# Nanobody mutations at a helix-and-strand site on a YceI family protein

The site on this YceI family protein, from an unclassified Endozoicomonas, posed a problem of mixed chemistry. A short helix and the neighbouring β-strands placed leucine, valine and isoleucine side chains among lysines, hydroxyl groups and polar backbone atoms. A nanobody (VHH) had to cover the nonpolar surface while supplying partners for any polar groups that it cut off from water.

Target sequence: MRFQPAPINSKGKKMKKILLFLLVLTACGLSNAAQYELNRDISRVSFATVKLEYVIEPASISSLTGSINETGLLTLDIPISGIDTGIGIRNERLNKLFFQSDLFPSAKVSAQISKSLLALGTVVKQLTVPAKVTLYGQTQELEFPVNVVKCGDLLSVASTEPVIIRASQFGVPAKNLTELAKTVGQIPISETVPVNFSLVFSK

Starting nanobody sequence: QLQLVESGGGLVQAGGSMRLSCAASGSISNYIMGWHRQAPGKQRELVAAIYLGDSGADDSVKGRFTISRDNTKNTVYLQMNSLKVEDTAVYYCARDKNSPSSDRTYWGQGTQVTVSS

All structures and binding effects described here were computed, and experiments would be needed to confirm them. Residues were numbered sequentially along each chain, without an antibody numbering scheme.

In the starting model, the nanobody gathered Ile32 of CDR1, framework Leu46 and Ala49 of CDR2 around the target's helix and the adjoining Leu120. Tyr51 and Asp54 of CDR2 hydrogen-bonded to the target backbone just beyond it. In CDR3, Asp96, Asn98 and Ser99 formed hydrogen bonds with target Ser114, Lys125 and Thr128, respectively. Each mutant was made from, and compared with, the working design, meaning the best nanobody up to that point.

## p.Asn30Tyr

The CDR1 mutant p.Asn30Tyr scored below the starting design and was set aside. Asparagine had only grazed target Lys125, and tyrosine did the same. The aromatic ring thus found no new surface to cover, although the contacts did not explain why it was a liability.

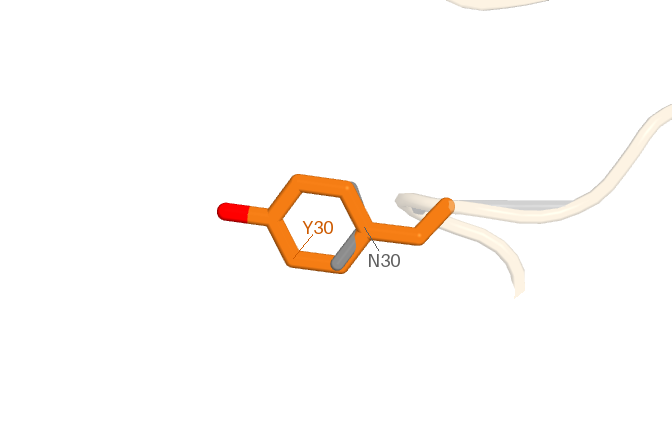
The p.Asn30Tyr site, with the old binder laid onto the new pose, the old side chain gray and the new one orange; target residues, blue in close-ups, were too distant to draw. Dashes in these pictures mark polar contacts in a single prediction; the description keeps to bonds found in a majority of the models.

## p.Ala49Glu

Predicted affinity fell sharply with p.Ala49Glu in CDR2. The alanine methyl group had rested against target Ser116 and Leu120, whereas the glutamate mutant could not be placed reliably on the target. A longer, charged side chain probably lacked both room and solvation beside the leucine.

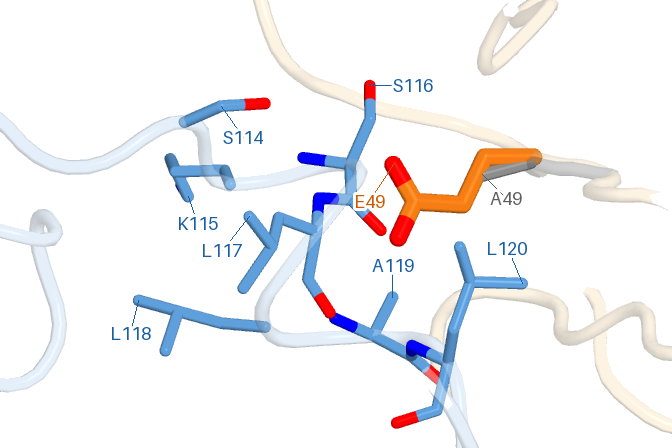
The p.Ala49Glu mutant laid onto the earlier design's pose, with target residues Ser114 through Leu120.

## p.Ala49Arg

At the same position, p.Ala49Arg was far inferior by the score. No dependable model emerged to show what replaced alanine's contacts with target Ser116 and Leu120. Because opposite charges both fared so poorly, bulk or the burial of a polar group seemed a likelier cause than the sign of the charge, and Ala49 was retained.

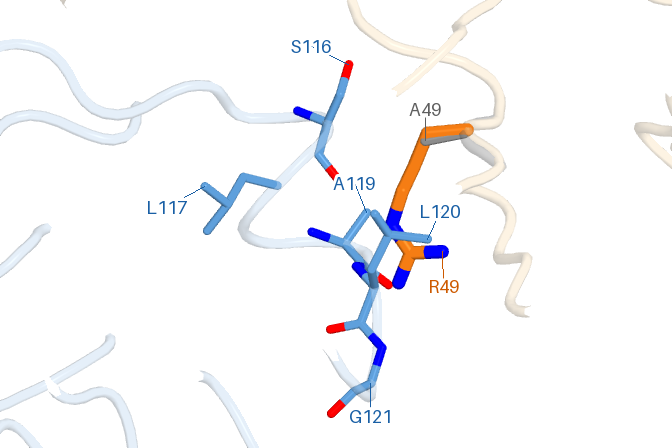
The p.Ala49Arg mutant superimposed on the earlier design's pose, beside target Ser116, Leu117, Ala119, Leu120 and Gly121.

## p.Asn30Val

The CDR1 mutation p.Asn30Val left predicted affinity essentially unchanged and was not carried forward. Valine, like asparagine, made only marginal contact with target Lys125. Nanobody Asn98 settled against that lysine, with no evident net benefit. Neither tyrosine nor valine had drawn the side chain at position 30 into the interface.

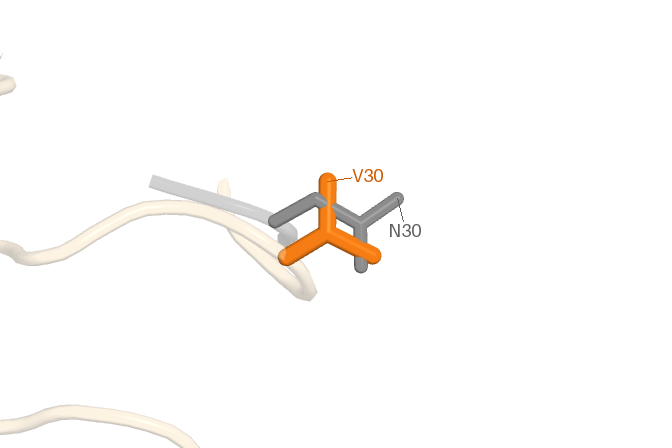
Close-up of p.Asn30Val, with no target residue near enough to be drawn.

## p.Arg104Tyr

The CDR3 mutant p.Arg104Tyr outperformed the starting nanobody in silico and became the working design. Arginine had made no lasting contact with the target, while tyrosine lay against target Pro130. Aromatic rings pair well with proline rings, which offered a plausible reason for the gain.

Other contacts shifted as well. Nanobody Asp96 exchanged its hydrogen bond to target Ser114 for a salt bridge with Lys125, nanobody Asn98 formed a main-chain hydrogen bond with the backbone of target Thr128, and nanobody Pro100 reached target Ile113. Ile32 in CDR1 lost contact with target Ser116. Part of the benefit may therefore have come from a reseating of CDR3.

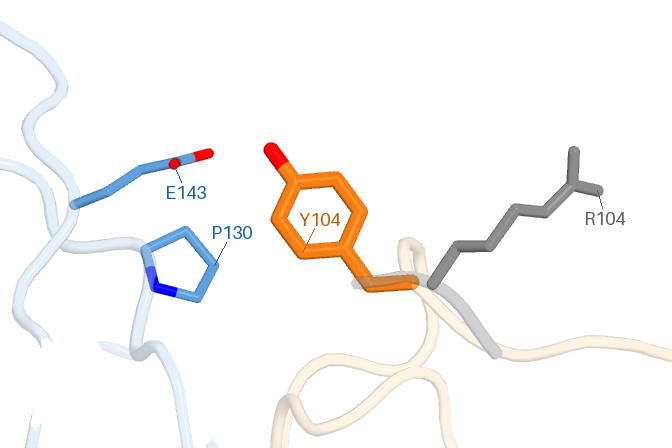
Close-up of p.Arg104Tyr with target Pro130 and Glu143.

## p.Ser99Asp

With p.Ser99Asp in CDR3, predicted affinity fell relative to the Tyr104 working design. Serine had hydrogen-bonded to the backbone of target Thr128, but aspartate merely brushed that residue. The flanking nanobody residues also loosened: Asn98 lost its backbone bond with target Thr128, and Pro100 lost both its contact with target Ile113 and its backbone bond with Ser114. A carboxylate cannot donate a hydrogen bond as a hydroxyl can, and it is costly to desolvate, so it may have kept the loop from lying close to the strand.

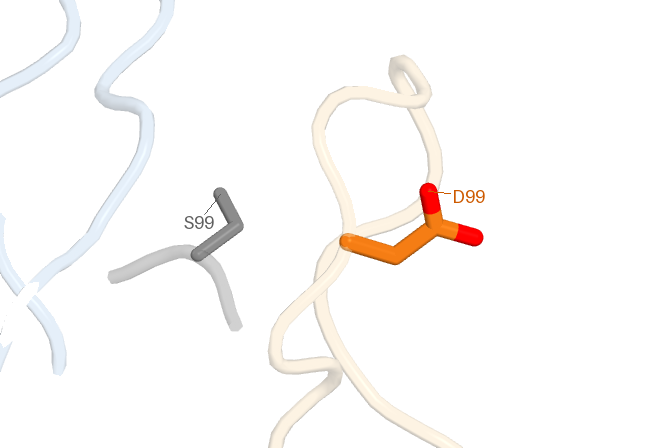
The p.Ser99Asp site, with the old binder laid onto the new pose and no target residue within drawing distance.

## p.Asn98Ser

The neighbouring CDR3 mutant p.Asn98Ser underperformed the working design in silico. Asparagine had provided a hydrogen bond to target Lys125 and a backbone pairing with Thr128, whereas serine made only a glancing contact with Leu127. Nanobody Ser99 lost its bond to target Thr128, and Pro100 again parted from target Ile113 and Ser114. A new contact between nanobody Asp54 and target Gly121 did not compensate. The spread of these losses suggested that asparagine helped hold the loop in register.

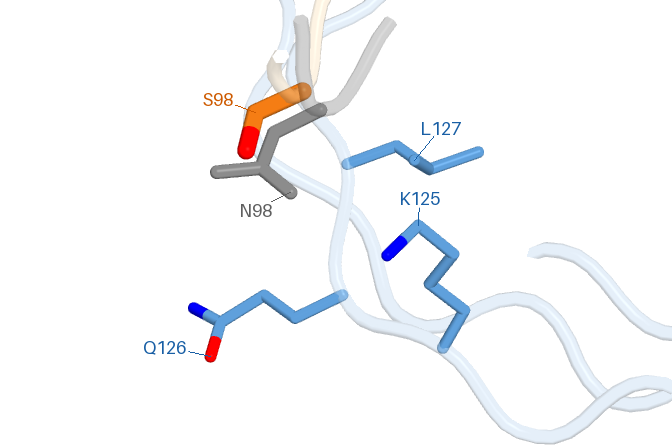
Close-up of p.Asn98Ser alongside target Lys125, Gln126 and Leu127.

## p.Ser101Val

The p.Ser101Val mutant, also in CDR3, was inferior by the score. Serine had sat against target Pro130, and valine gave up that contact for a faint one with Glu143, although nanobody Asp54 gained contact with target Thr122. The branched side chain may have fitted this part of the loop less well than a small polar one. Asn98, Ser99 and Ser101 all stayed in the working design.

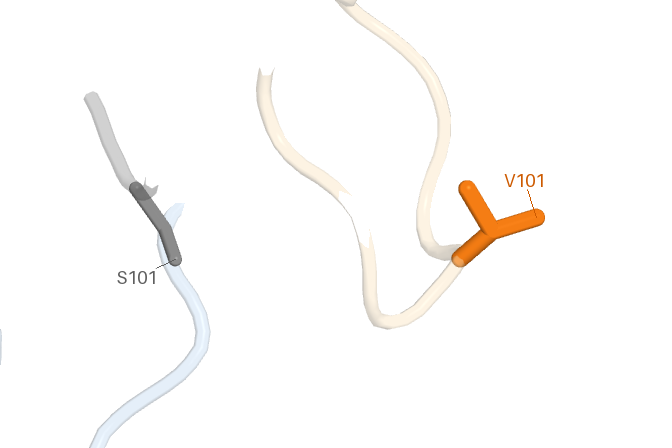
The p.Ser101Val site, with the old binder overlaid on the new pose and no target residue close enough to appear.

## p.Pro100Met

Predicted affinity rose with the CDR3 mutation p.Pro100Met, which joined Tyr104 in the working design. Proline had touched target Ile113, Leu127 and Val129. Methionine kept those contacts and extended to Leu117, Val148 and Val157, so its long, flexible, nonpolar side chain appeared to fill a hydrophobic pocket that proline had only partly entered.

Methionine also has the backbone NH that proline lacks. Position 100 kept its main-chain hydrogen bond with target Ser114 and added one with Thr128. Nearby, nanobody Asn98 gained a bond from its backbone to Thr128 but lost the one to Lys125, and Ser99 released the Thr128 backbone. The contributions of pocket filling and backbone pairing could not be separated.

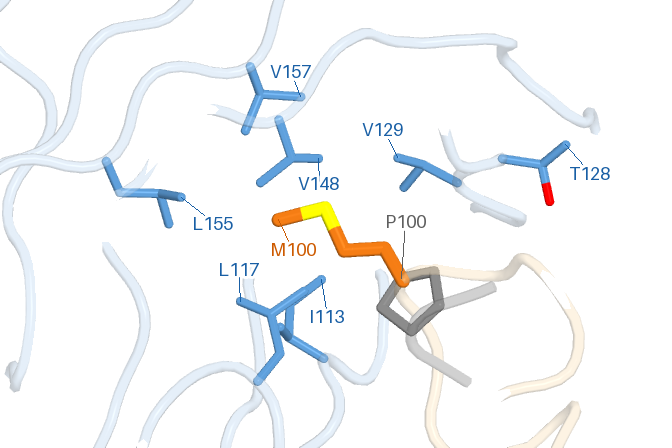
Close-up of p.Pro100Met among target Ile113, Leu117, Thr128, Val129, Val148, Leu155 and Val157.

## p.Asp96Gln

The CDR3 mutant p.Asp96Gln scored below the working design and was not kept. Aspartate had formed a salt bridge with target Lys125, while the neutral glutamine hydrogen-bonded to Ser114 instead. With no other contacts changing, the lost charge pair was the simplest explanation.

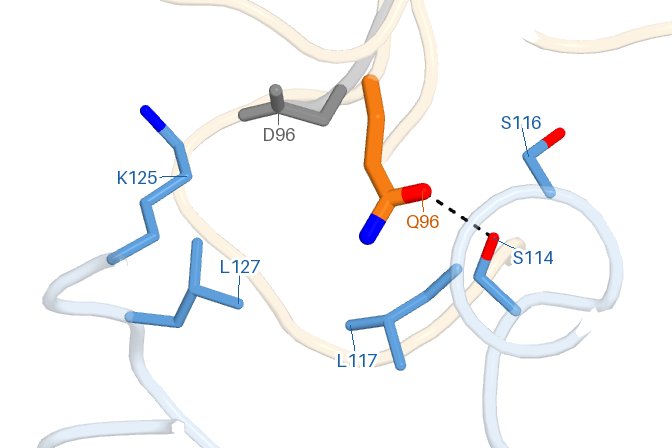
Close-up of p.Asp96Gln with target Ser114, Ser116, Leu117, Lys125 and Leu127.

## p.Ile32Leu

In CDR1, p.Ile32Leu caused a large fall in predicted affinity. Isoleucine had nestled against target Leu117 and Leu120, and leucine kept Leu120 but traded Leu117 for the polar Ser116. Hydrogen bonds from the backbones of nanobody Asn30 and Asn98 to target Lys125 and Thr128, respectively, disappeared, as did the contact between nanobody Ala49 and target Leu120. Since the two side chains are isomers of similar hydrophobicity, the result pointed to shape: moving the branch point apparently disturbed the seating of all three CDRs.

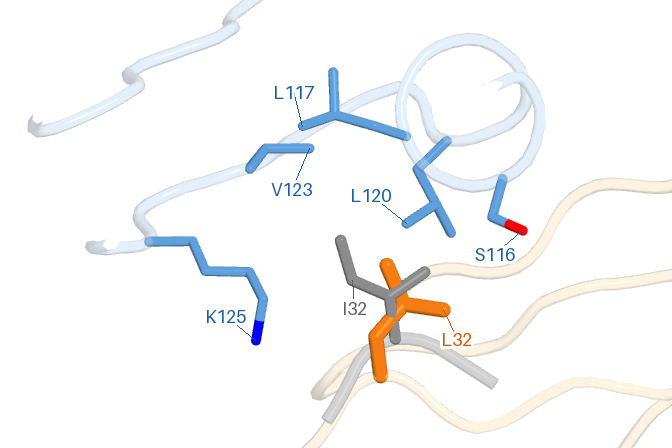
Close-up of p.Ile32Leu beside target Ser116, Leu117, Leu120, Val123 and Lys125.

## p.Ala49Gln

The CDR2 mutant p.Ala49Gln scored far below the working design. Glutamine stayed against target Ser116 and hydrogen-bonded to its backbone, but lost alanine's contact with Leu120. Nanobody Leu46 came away from target Lys115 and Ser116, and Ile32 from target Leu117, although Asn98 gained contacts with target Lys125 and Leu127. Acidic, basic and neutral replacements had now all done much worse than alanine, consistent with a space too tight for a long polar side chain.

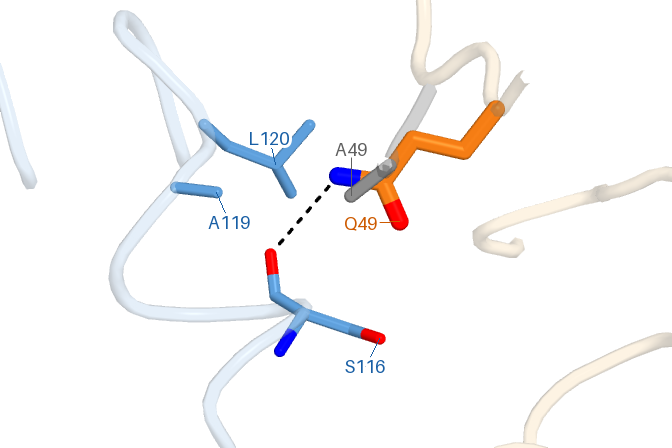
Close-up of p.Ala49Gln with target Ser116, Ala119 and Leu120.

## p.Ile32Phe

The CDR1 mutant p.Ile32Phe underperformed in silico by a wide margin. Phenylalanine retained isoleucine's contacts with target Leu117 and Leu120 and added Ser116, Val123, Lys125 and Leu127. Nanobody Leu46 lost target Ser116, and the Asn98 backbone lost a bond to target Thr128, while Asn98 and Ser99 regained their earlier bonds to Lys125 and Thr128.

The broader contact did not by itself explain the decline. Taken with the leucine result, it suggested that this position needed the particular shape of isoleucine, and that the ring touched more residues because it was crowded among them. Ile32 was retained.

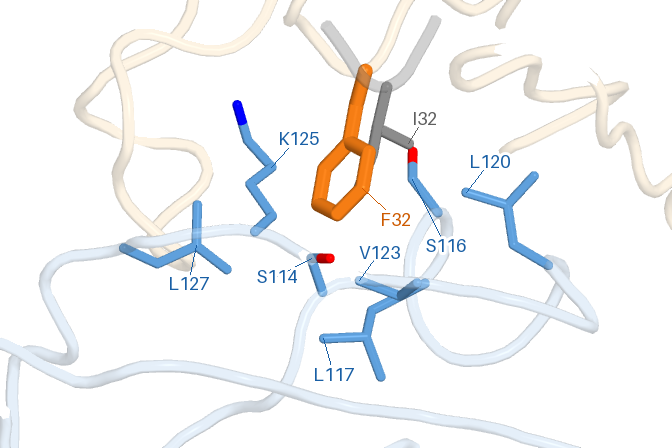
Close-up of p.Ile32Phe among target Ser114, Ser116, Leu117, Leu120, Val123, Lys125 and Leu127.

## p.Ser102Tyr

Predicted affinity fell when p.Ser102Tyr was introduced into CDR3. Serine had lain against target Ser114, and tyrosine reached Gln112 as well. No contact was lost, so the cause remained unclear, though a bulky ring may have been a poor match for these polar residues.

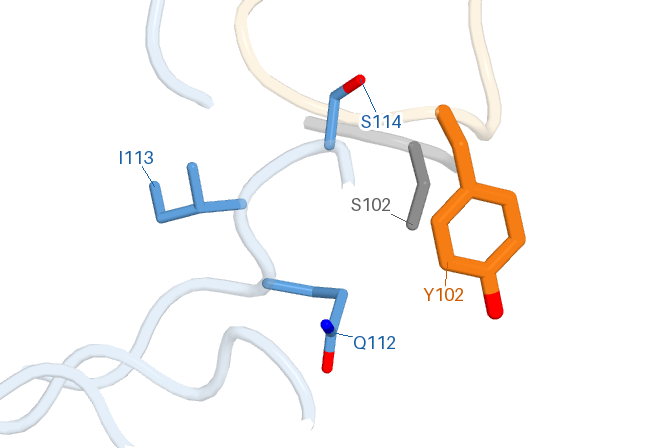
Close-up of p.Ser102Tyr with target Gln112, Ile113 and Ser114.

## p.Tyr31Trp

The CDR1 mutant p.Tyr31Trp was inferior to the working design by the score. Both aromatic side chains only skimmed target Lys125. However, the adjacent nanobody Ile32 lost target Leu117, and nanobody Asn98 swapped a bond from its backbone to target Thr128 for a hydrogen bond to Lys125. The larger ring probably acted indirectly, by shifting residues that did engage the target.

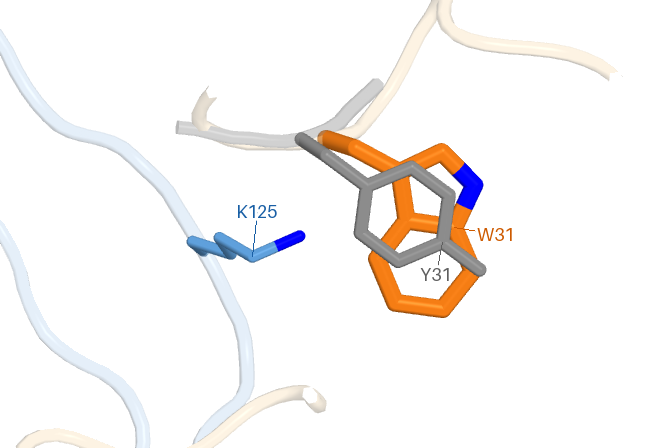
Close-up of p.Tyr31Trp near target Lys125.

## p.Ser102Pro

The CDR3 mutant p.Ser102Pro was superior by the score and became the working design. Proline kept serine's contact with target Ser114 and added Gln112 and Ile113, without changes elsewhere. Tyrosine had also reached Gln112, so that contact alone was unlikely to account for the gain. The compact ring may have fitted more closely along the strand at Ile113, and its restricted backbone may have helped hold CDR3 in the bound shape.

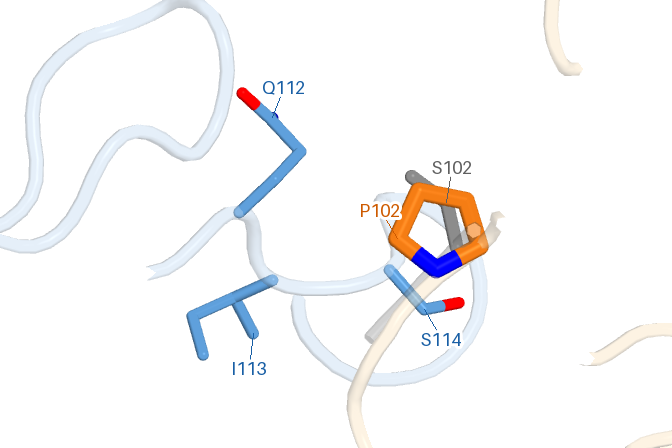
Close-up of p.Ser102Pro with target Gln112, Ile113 and Ser114.

## p.Gly56Glu

The CDR2 mutant p.Gly56Glu scored about level with the working design and was not adopted. Glycine had been at the fringe of target Ala119 and Leu120. Glutamate made firmer contact with Ala119, while nanobody Tyr51 stopped leaning on target Val124, and these changes may have offset each other.

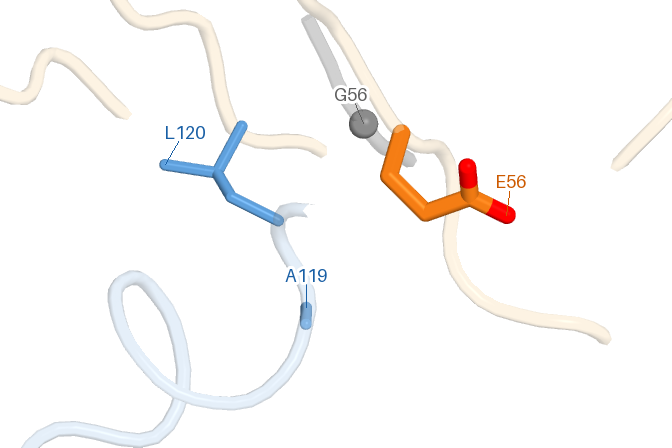
Close-up of p.Gly56Glu beside target Ala119 and Leu120.

## The design combining p.Pro100Met, p.Ser102Pro and p.Arg104Tyr

The best design carried p.Pro100Met, p.Ser102Pro and p.Arg104Tyr, all in CDR3. It scored far above the starting nanobody, and its interface was predicted with confidence.

Final nanobody sequence: QLQLVESGGGLVQAGGSMRLSCAASGSISNYIMGWHRQAPGKQRELVAAIYLGDSGADDSVKGRFTISRDNTKNTVYLQMNSLKVEDTAVYYCARDKNSMSPDYTYWGQGTQVTVSS

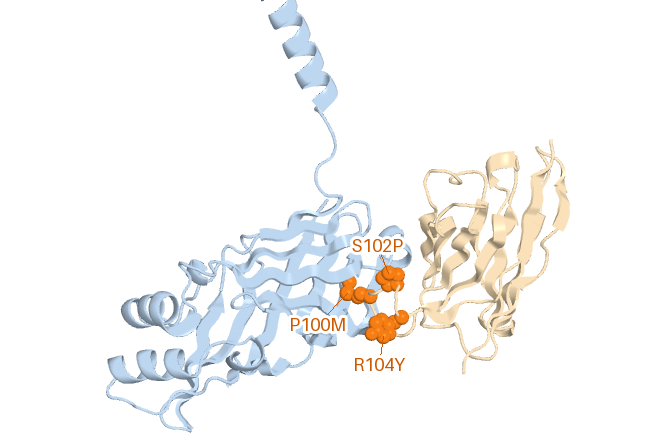
The whole final complex, with the target pale blue, the nanobody pale orange and the side chains from p.Pro100Met, p.Ser102Pro and p.Arg104Tyr as orange spheres.

## What the predictions favored at this site

Along the target's strands, the predictions favored a CDR3 that combined backbone pairing with well-placed nonpolar groups. Position 100 called for a long, flexible hydrophobic residue such as methionine, able to reach target Val148 and Val157 while its main chain bonded to Ser114 and Thr128. A compact proline at 102 suited the stretch around target Ile113, and a small serine at 101 and an aromatic tyrosine at 104 suited target Pro130. Polar support came from an acidic residue at 96, opposite target Lys125, and from Asn98 and Ser99, both preferred when tested with proline still at 100.

Around the target's helix, the predictions favored an exact fit, with isoleucine at nanobody position 32 and a small alanine at 49. In the final model, nanobody His36 and Leu46 also met the helix, and Tyr51 and Asp54 bonded to the target backbone beyond it, although none of these was varied. The changes most to be avoided were long polar or charged side chains at 49 and differently branched or larger ones at 32. Lesser penalties followed removal of the charge at 96, serine at 98, aspartate at 99, valine at 101, and added aromatic bulk at 30, 31 or 102.